# Shaping a minibinder against a ketopantoate reductase family protein

Our target was a ketopantoate reductase family protein from Pseudoalteromonas.

Target sequence: MQTHFPQCAIHENIQLLRWQKLLVNVAINPISARENVDNGVLRQPFFASEILGLLNEAVWIANQNGVTISLSDALELAYQVMQQTAQNRSSMRQDIHLKRETEIDAICGFICRQAQQKGKQTPFNARLLTQIQKKSA

Starting minibinder: EKLTYAKLSKAVKKLFEAYEKGDFDKIRKLFGKNPNAQDKLFEELVEAMEGGEKEDELSEEELRAIAYIFIQVMKELKRLRRRRRR

This is the structural model for those sequences.
């Protein structure tokens, strides 16, 4: 009945999808909320280095947690979502606008905590965590 | 062995020049066909951004522009790779 460490394709797909969603959220939610802009604005050159830094850190953590995803795949996915949702407000942007708690701790905070356990620094995610926490206070 | 900031700057400048000329054959050669080579260059660029700016030859605006160009090149190479598989 019990299987520990299952190797079924369904389990691997679920974990990959959950990590892909987190990676997209890392790339979009904190910056769009900080800048108060629609998702599609993040495609502008001004944001590219910050998106790259955020995803480089998050992809490393994802791969430490049993999935395999490259930085280039994560970047491609994030930019596809920015294009597909170009006129949308992110949920984090809406939370700040409505003076609600955001998911920043479950997104950037999670990346920072995972990295800390492994002795890895995450300056990009830590900076966005602090910036959004200040806006939510 | 990690690339120094000066070595990364030189390779990035070559890629930037090829991109501005629209020379996608040279871009393919600089990135190669291996996605891991692309990821390595992205990681080296991020390290340059994090290493700060002691005697930095690249300004923050230049790093943003180069990161943007790398992302656009990566997207085009992935699109072309998918067309080959069909």
């Amino acid at each position: 009945m019990q299987t520990h460490f299952p190797q079924c394709a369904i389990h691997e797909n679920i974990q990959l999808l959950r990590w892909q969603k987190l990676l997209v959220n890392v790339a979009i939610n904190p910056i769009s909320a900080r800048e108060n802009v629609d998702n599609g604005v993040l495609r502008q050159p001004f944001f590219a280095s910050e998106i790259l830094g955020l995803l480089n850190e998050a992809v490393w953590i994802a791969n430490q947690n049993g999935v395999t995803i490259s930085l280039s795949d994560a970047l491609e996915l994030a930019y596809q979502v920015m294009q597909q949702t170009a006129q949308n407000r992110s949920s984090m942007r809406q939370d700040i606008h409505l003076k609600r708690e955001t998911e920043i701790d479950a997104i950037c905070g999670f990346i920072c905590r995972q990295a800390q356990q492994k002795g890895k620094q995450t300056p990009f995610n830590a900076r966005l965590l602090t910036q959004i926490q200040k806006k939510s206070a | 062995e990690k690339l120094t900031y000066a070595k990364l700057s030189k390779a990035v400048k070559k890629l930037f020049e090829a991109y501005e000329k629209g020379d996608f054959d040279k871009i393919r050669k600089l990135f190669g066909k291996n996605p891991n080579a692309q990821d390595k260059l992205f990681e080296e660029l991020v390290e340059a951004m994090e290493g700060g700016e002691k005697e930095d030859e690249l300004s923050e605006e230049e790093l943003r522009a180069i990161a943007y160009i790398f992302i656009q090149v990566m997207k085009e190479l992935k699109r072309l790779r998918r067309r080959r598989r069909r």

Every structure and outcome here was computed rather than measured, so take them as plausible but untested predictions.

## Helices 3 and 4 of the binder

For the first design, F42L+A67R, predicted binding to the target was lower than for its parent, the starting sequence. The binder's F42 had rested against target L52, L71 and L75, and its A67 against target A48 and S49. The variant could not be placed reliably. Shrinking a hydrophobic ring or crowding arginine into an alanine's space could each explain that. Neither swap was kept.

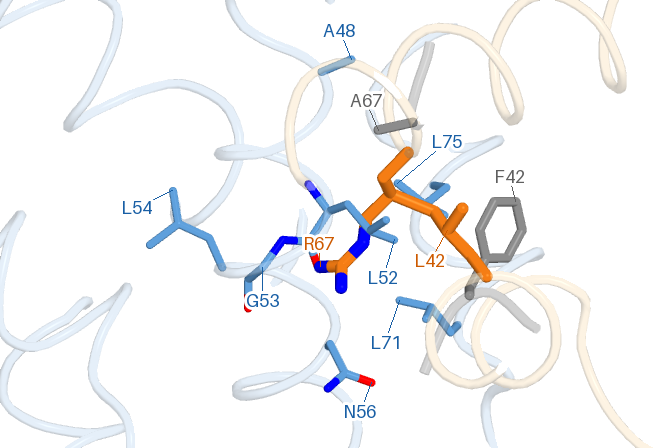
F42L+A67R is overlaid on the parent's pose near target A48, L52, L71 and L75, with old side chains gray, new ones orange and target residues blue. The close-ups each come from a single predicted structure, whose polar contacts are dashed; the text goes by what most predictions agree on, which may be fewer bonds.

In terms of modelled binding, R64Y made the binder inferior to the parent. R64, on helix 4, had leaned on target F46, and with tyrosine no dependable pose emerged. Perhaps a rigid ring could not lie where the flexible, charged arginine had. The parent stayed.

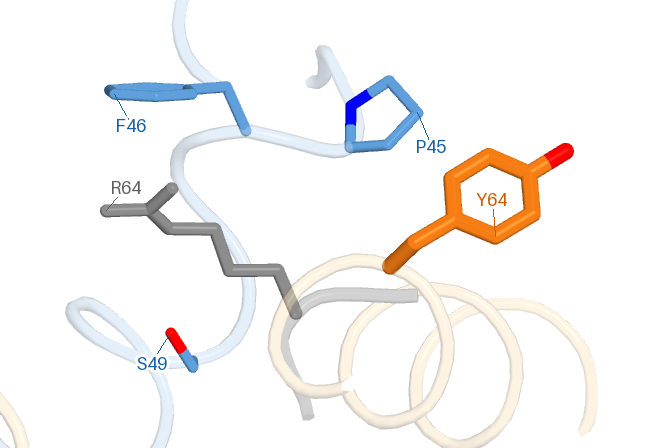
R64Y is overlaid on the parent's pose beside target P45, F46 and S49.

F70M, also on helix 4, strongly favored predicted binding. Neither side chain held a steady contact with the target, so the contacts offered no explanation. The more flexible methionine may have changed how the binder's own helices settled together. This design became the parent.

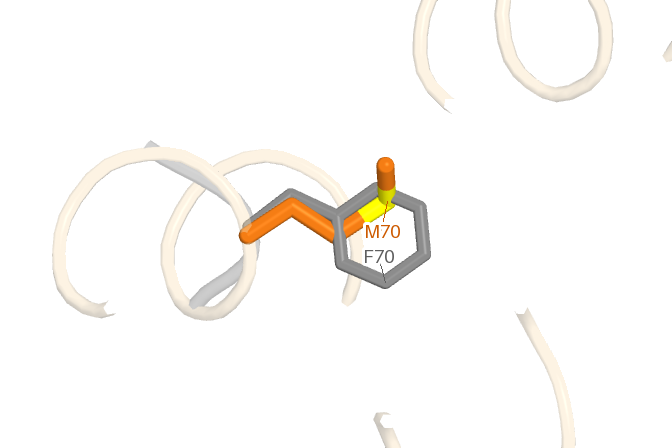
F70M is shown with no target residue near enough to draw.

## The polar rim and its neighbors

For E43W+R82S, predicted binding was far lower. The binder's E43 had only grazed target N56, while its R82 had formed a salt bridge with target E76. Serine cannot make that bridge, and tryptophan adds considerable bulk, but with no trustworthy pose we could not tell which mattered. Both were dropped.

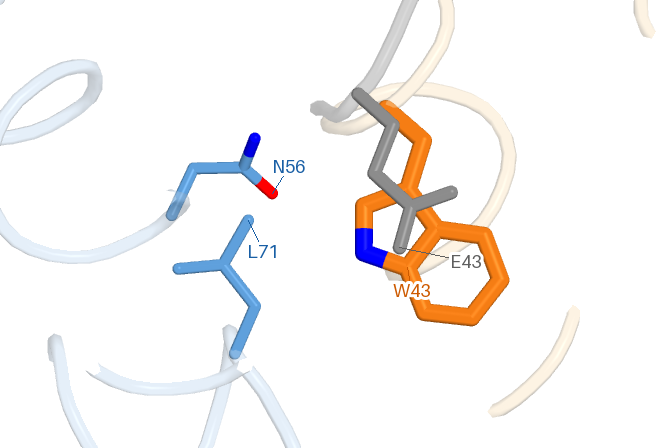
E43W is shown with target N56 and L71.

As a partner for the target, M49Y+M74T was predicted to be far inferior to the parent. The binder's M49 had touched target S49, L52 and F124, and its M74 had lain against target L75 and E76. The variant found no convincing placement and was discarded. Methionine bends to follow a surface, which a stiff ring or a short, branched threonine may have failed to do.

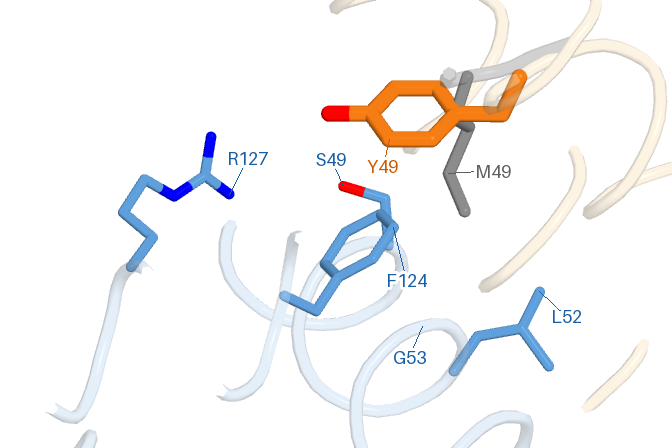
M49Y is shown among target S49, L52, F124 and R127.

D39L+K75L, within the binding region, had a roughly neutral influence on predicted binding. The binder's D39 had hydrogen-bonded to target S72 and the backbone of L71 and S72, whereas leucine made no lasting contact. At binder position 75, leucine kept lysine's contact with target Y79 and added E76. Elsewhere, binder K78 gained packing against target D73, while binder F42, R64 and M74 each lost a contact. Gains and losses may have cancelled, and the parent stayed.

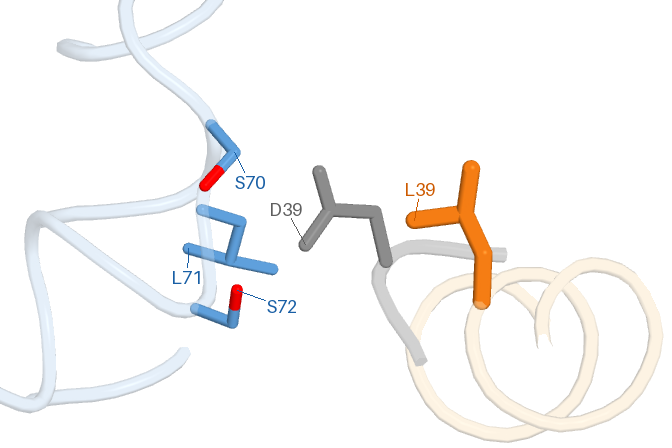
D39L is shown beside target S70, L71 and S72.

For Y5K+Y68H, predicted binding was higher. Binder position 5, on helix 1, had no steady target contact before or after. On helix 4, Y68 had covered target P45 and A48, and the smaller histidine touched only P45. These contacts did not explain the gain, and neither swap could be credited alone. Both joined F70M in the new parent.

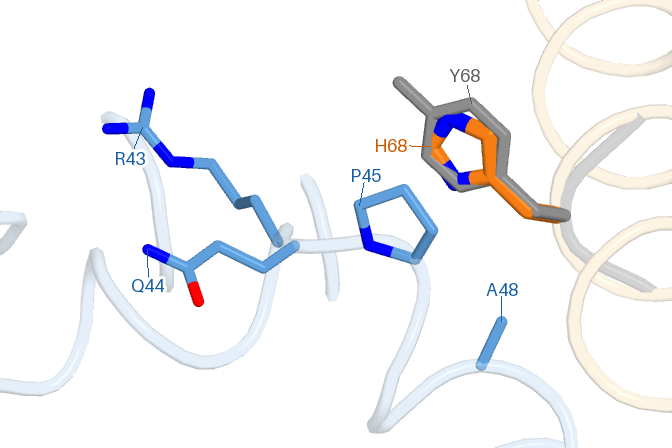
Y68H is shown with target R43, Q44, P45 and A48.

## Around the target's leucine patch

In terms of modelled binding, M74T alone left the binder inferior to the parent. Methionine had reached target L75 and E76, but threonine met only S72. Binder D39 also lost its hydrogen bond to the backbone of target L71, and binder K75 lost target Y79. Threonine was probably too short for this spot, which may also have contributed to the result for M49Y+M74T. Methionine stayed.

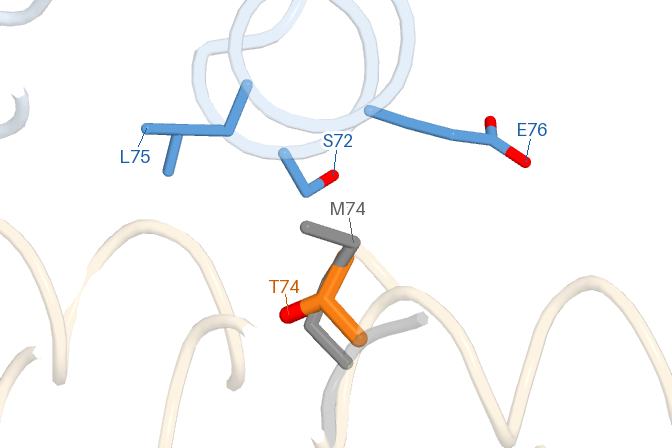
M74T is shown against target S72, L75 and E76.

P35N+F42L, both on helix 3, disfavored predicted binding. The binder's P35 had just brushed target S72, and asparagine held no contact. Leucine at binder position 42 kept target L52, L71 and L75 and added S72, while binder K78 gained packing against target D73. Notice that more neighbors need not mean a better fit. Leucine may have filled the space less fully, or losing proline may have loosened the helix's start. Neither was kept.

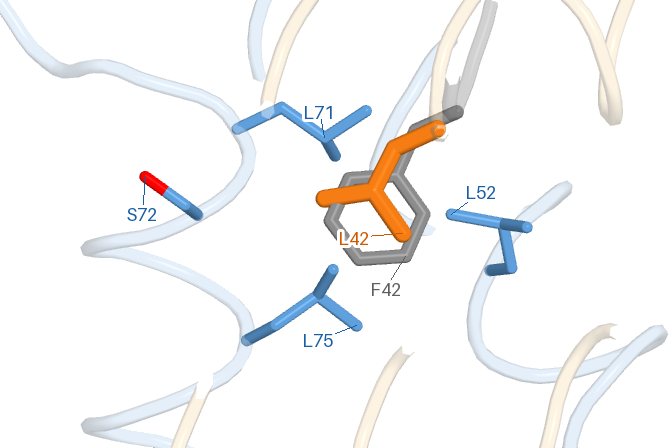
F42L is shown among target L52, L71, S72 and L75.

For F42Y+K75P, computed binding was lower. Tyrosine kept the same target leucines and added S72, while proline gave up target Y79. Along helix 4, binder Q72 gained hydrogen bonds to target R43 and contact with Y79, but binder M74 lost target L75 and E76, and binder K78 lost target S72. Proline tends to distort helices, which could explain this rearrangement, though tyrosine's hydroxyl may also have suited the leucines poorly. The parent stayed.

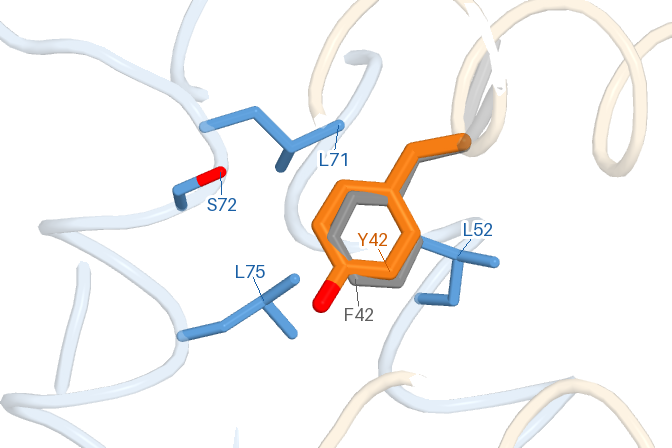
F42Y is shown with target L52, L71, S72 and L75.

L45R+I71L made the binder far inferior to the parent in predicted binding. The binder's L45 had pressed against target L52, and its I71 against target A48, L75 and Y79. No reliable pose remained, and the pair was dropped. Placing a charge against a hydrophobic surface was a plausible cause, although the altered branching at binder position 71 could also have mattered.

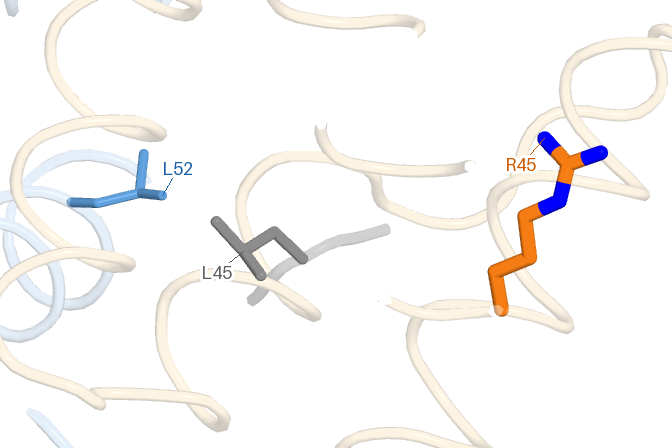
L45R is overlaid on the parent's pose next to target L52.

## The charged end of helix 4 and the connecting loop

K78Y+R82Y, at the edge of the binding region, strongly disfavored predicted binding. The binder's K78 had formed a salt bridge with target D73 and touched S72 and E76, while its R82 had paired with target E76. Afterward, binder Y78 touched only E76, and binder Y82 had no steady partner. This acidic stretch of the target seemed to want positive charge, which tyrosine lacks. Both swaps were discarded.

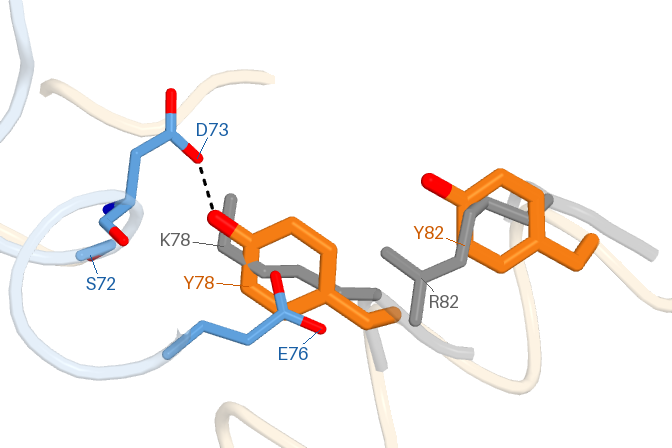
K78Y+R82Y is shown facing target S72, D73 and E76.

For E53D, predicted binding held about steady. This binder loop position had no lasting target contact in either form, and the swap shortened the side chain while keeping its charge, so there was probably little to disturb. The parent was retained.

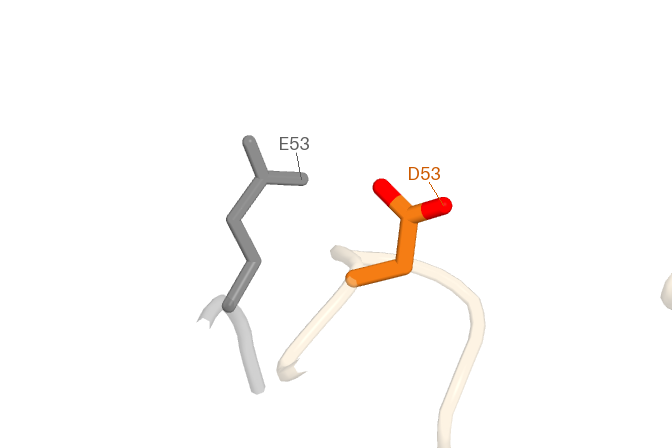
E53D is shown with no target residue close enough to appear.

## The middle of helix 3

In terms of expected binding, L45A made the binder far inferior to the parent. Leucine had met target L52, and with alanine the complex could not be modelled with confidence. Here we had a lone swap that added no charge, suggesting that hydrophobic bulk itself mattered, for the contact or for the binder's fold. That reading also fitted L45R. Leucine stayed.

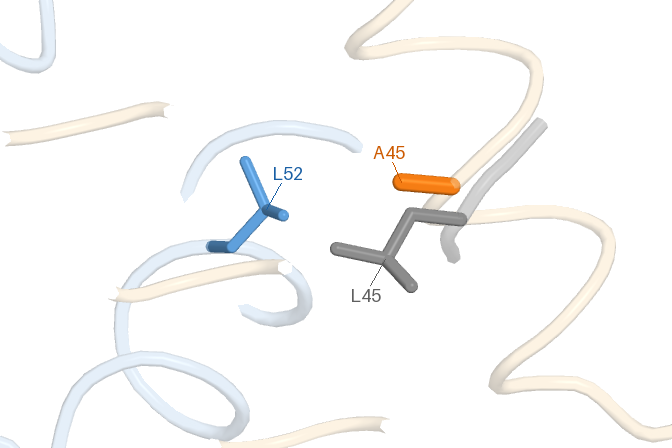
L45A is overlaid on the parent's pose beside target L52.

V46Q, within the binding region, strongly disfavored modelled binding. Valine had sat against target L52 and N56, and the glutamine variant had no dependable placement. A longer, polar side chain probably fitted badly where a compact, hydrophobic one had met the target's leucine. The swap was dropped.

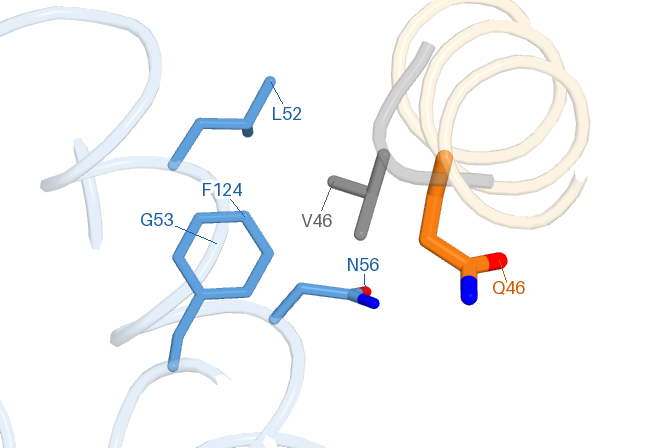
V46Q is shown with target L52, G53, N56 and F124.

For E43Q+E50L, predicted binding was higher. The binder's E43 had scarcely reached target N56, whereas glutamine settled against target L71. Its E50 had touched target P123 and F124 while lying near the like charge of target E57. Leucine kept F124 and removed that charge. Binder V46 also gained target L71. Meanwhile, binder D39 traded its hold on target L71 and the S72 backbone for a hydrogen bond to S70, and came near the target's acidic D73. Less repulsion from E57 and better hydrophobic matching may have helped, though neither swap was tested alone. Both were carried forward.

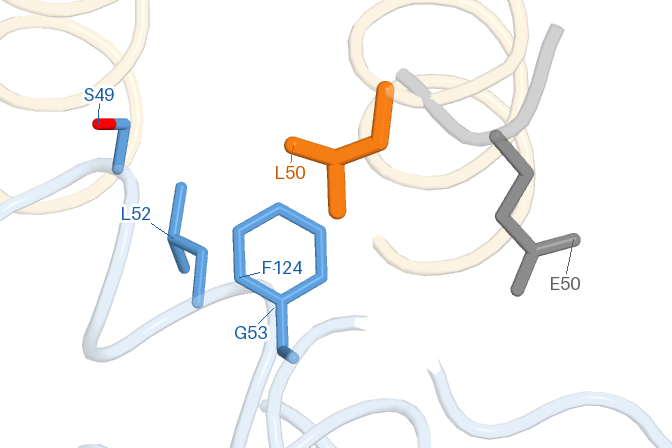
E50L is shown near target S49, L52, G53 and F124, with the old binder overlaid on the new pose.

## The whole interface

The best design combined Y5K+E43Q+E50L+Y68H+F70M. It was predicted to bind far better than the start, with a confidently modelled interface.

Final sequence: EKLTKAKLSKAVKKLFEAYEKGDFDKIRKLFGKNPNAQDKLFQELVEAMLGGEKEDELSEEELRAIAHIMIQVMKELKRLRRRRRR

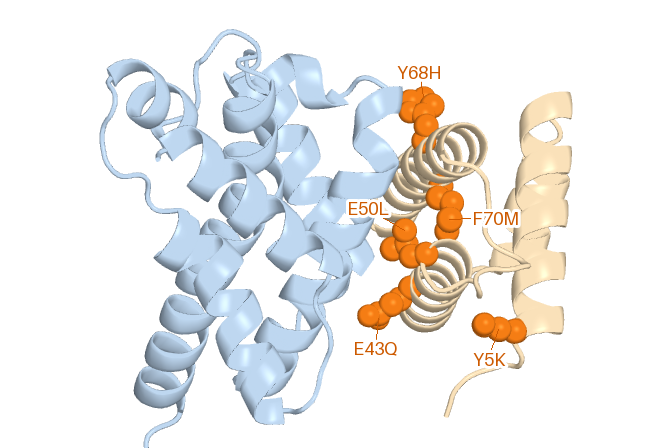
The final complex is shown with the target pale blue, the binder pale orange and the side chains that differ from the start as orange spheres.

So what did this target want? The predictions favored hydrophobic side chains over target L52, L71, L75 and Y79, supplied by binder F42, V46, I71 and M74. Single swaps supported a compact valine at 46, a long methionine at 74 and arginine at 64, against target F46. They also supported leucine at 45 and methionine at 70, although neither was a steady contact in the final complex. The case for binder F42 and I71 rested on contacts and paired swaps.

At the rim, the predictions favored positive charges at binder 78 and 82, opposite target D73 and E76. They also favored two pairs of swaps: uncharged Q43 with L50, against target L71 and F124, and K5 with H68, the latter beside target P45. They argued against shrinking the hydrophobic core or making it polar, against giving up the salt bridges, and, more tentatively, against proline within helix 4.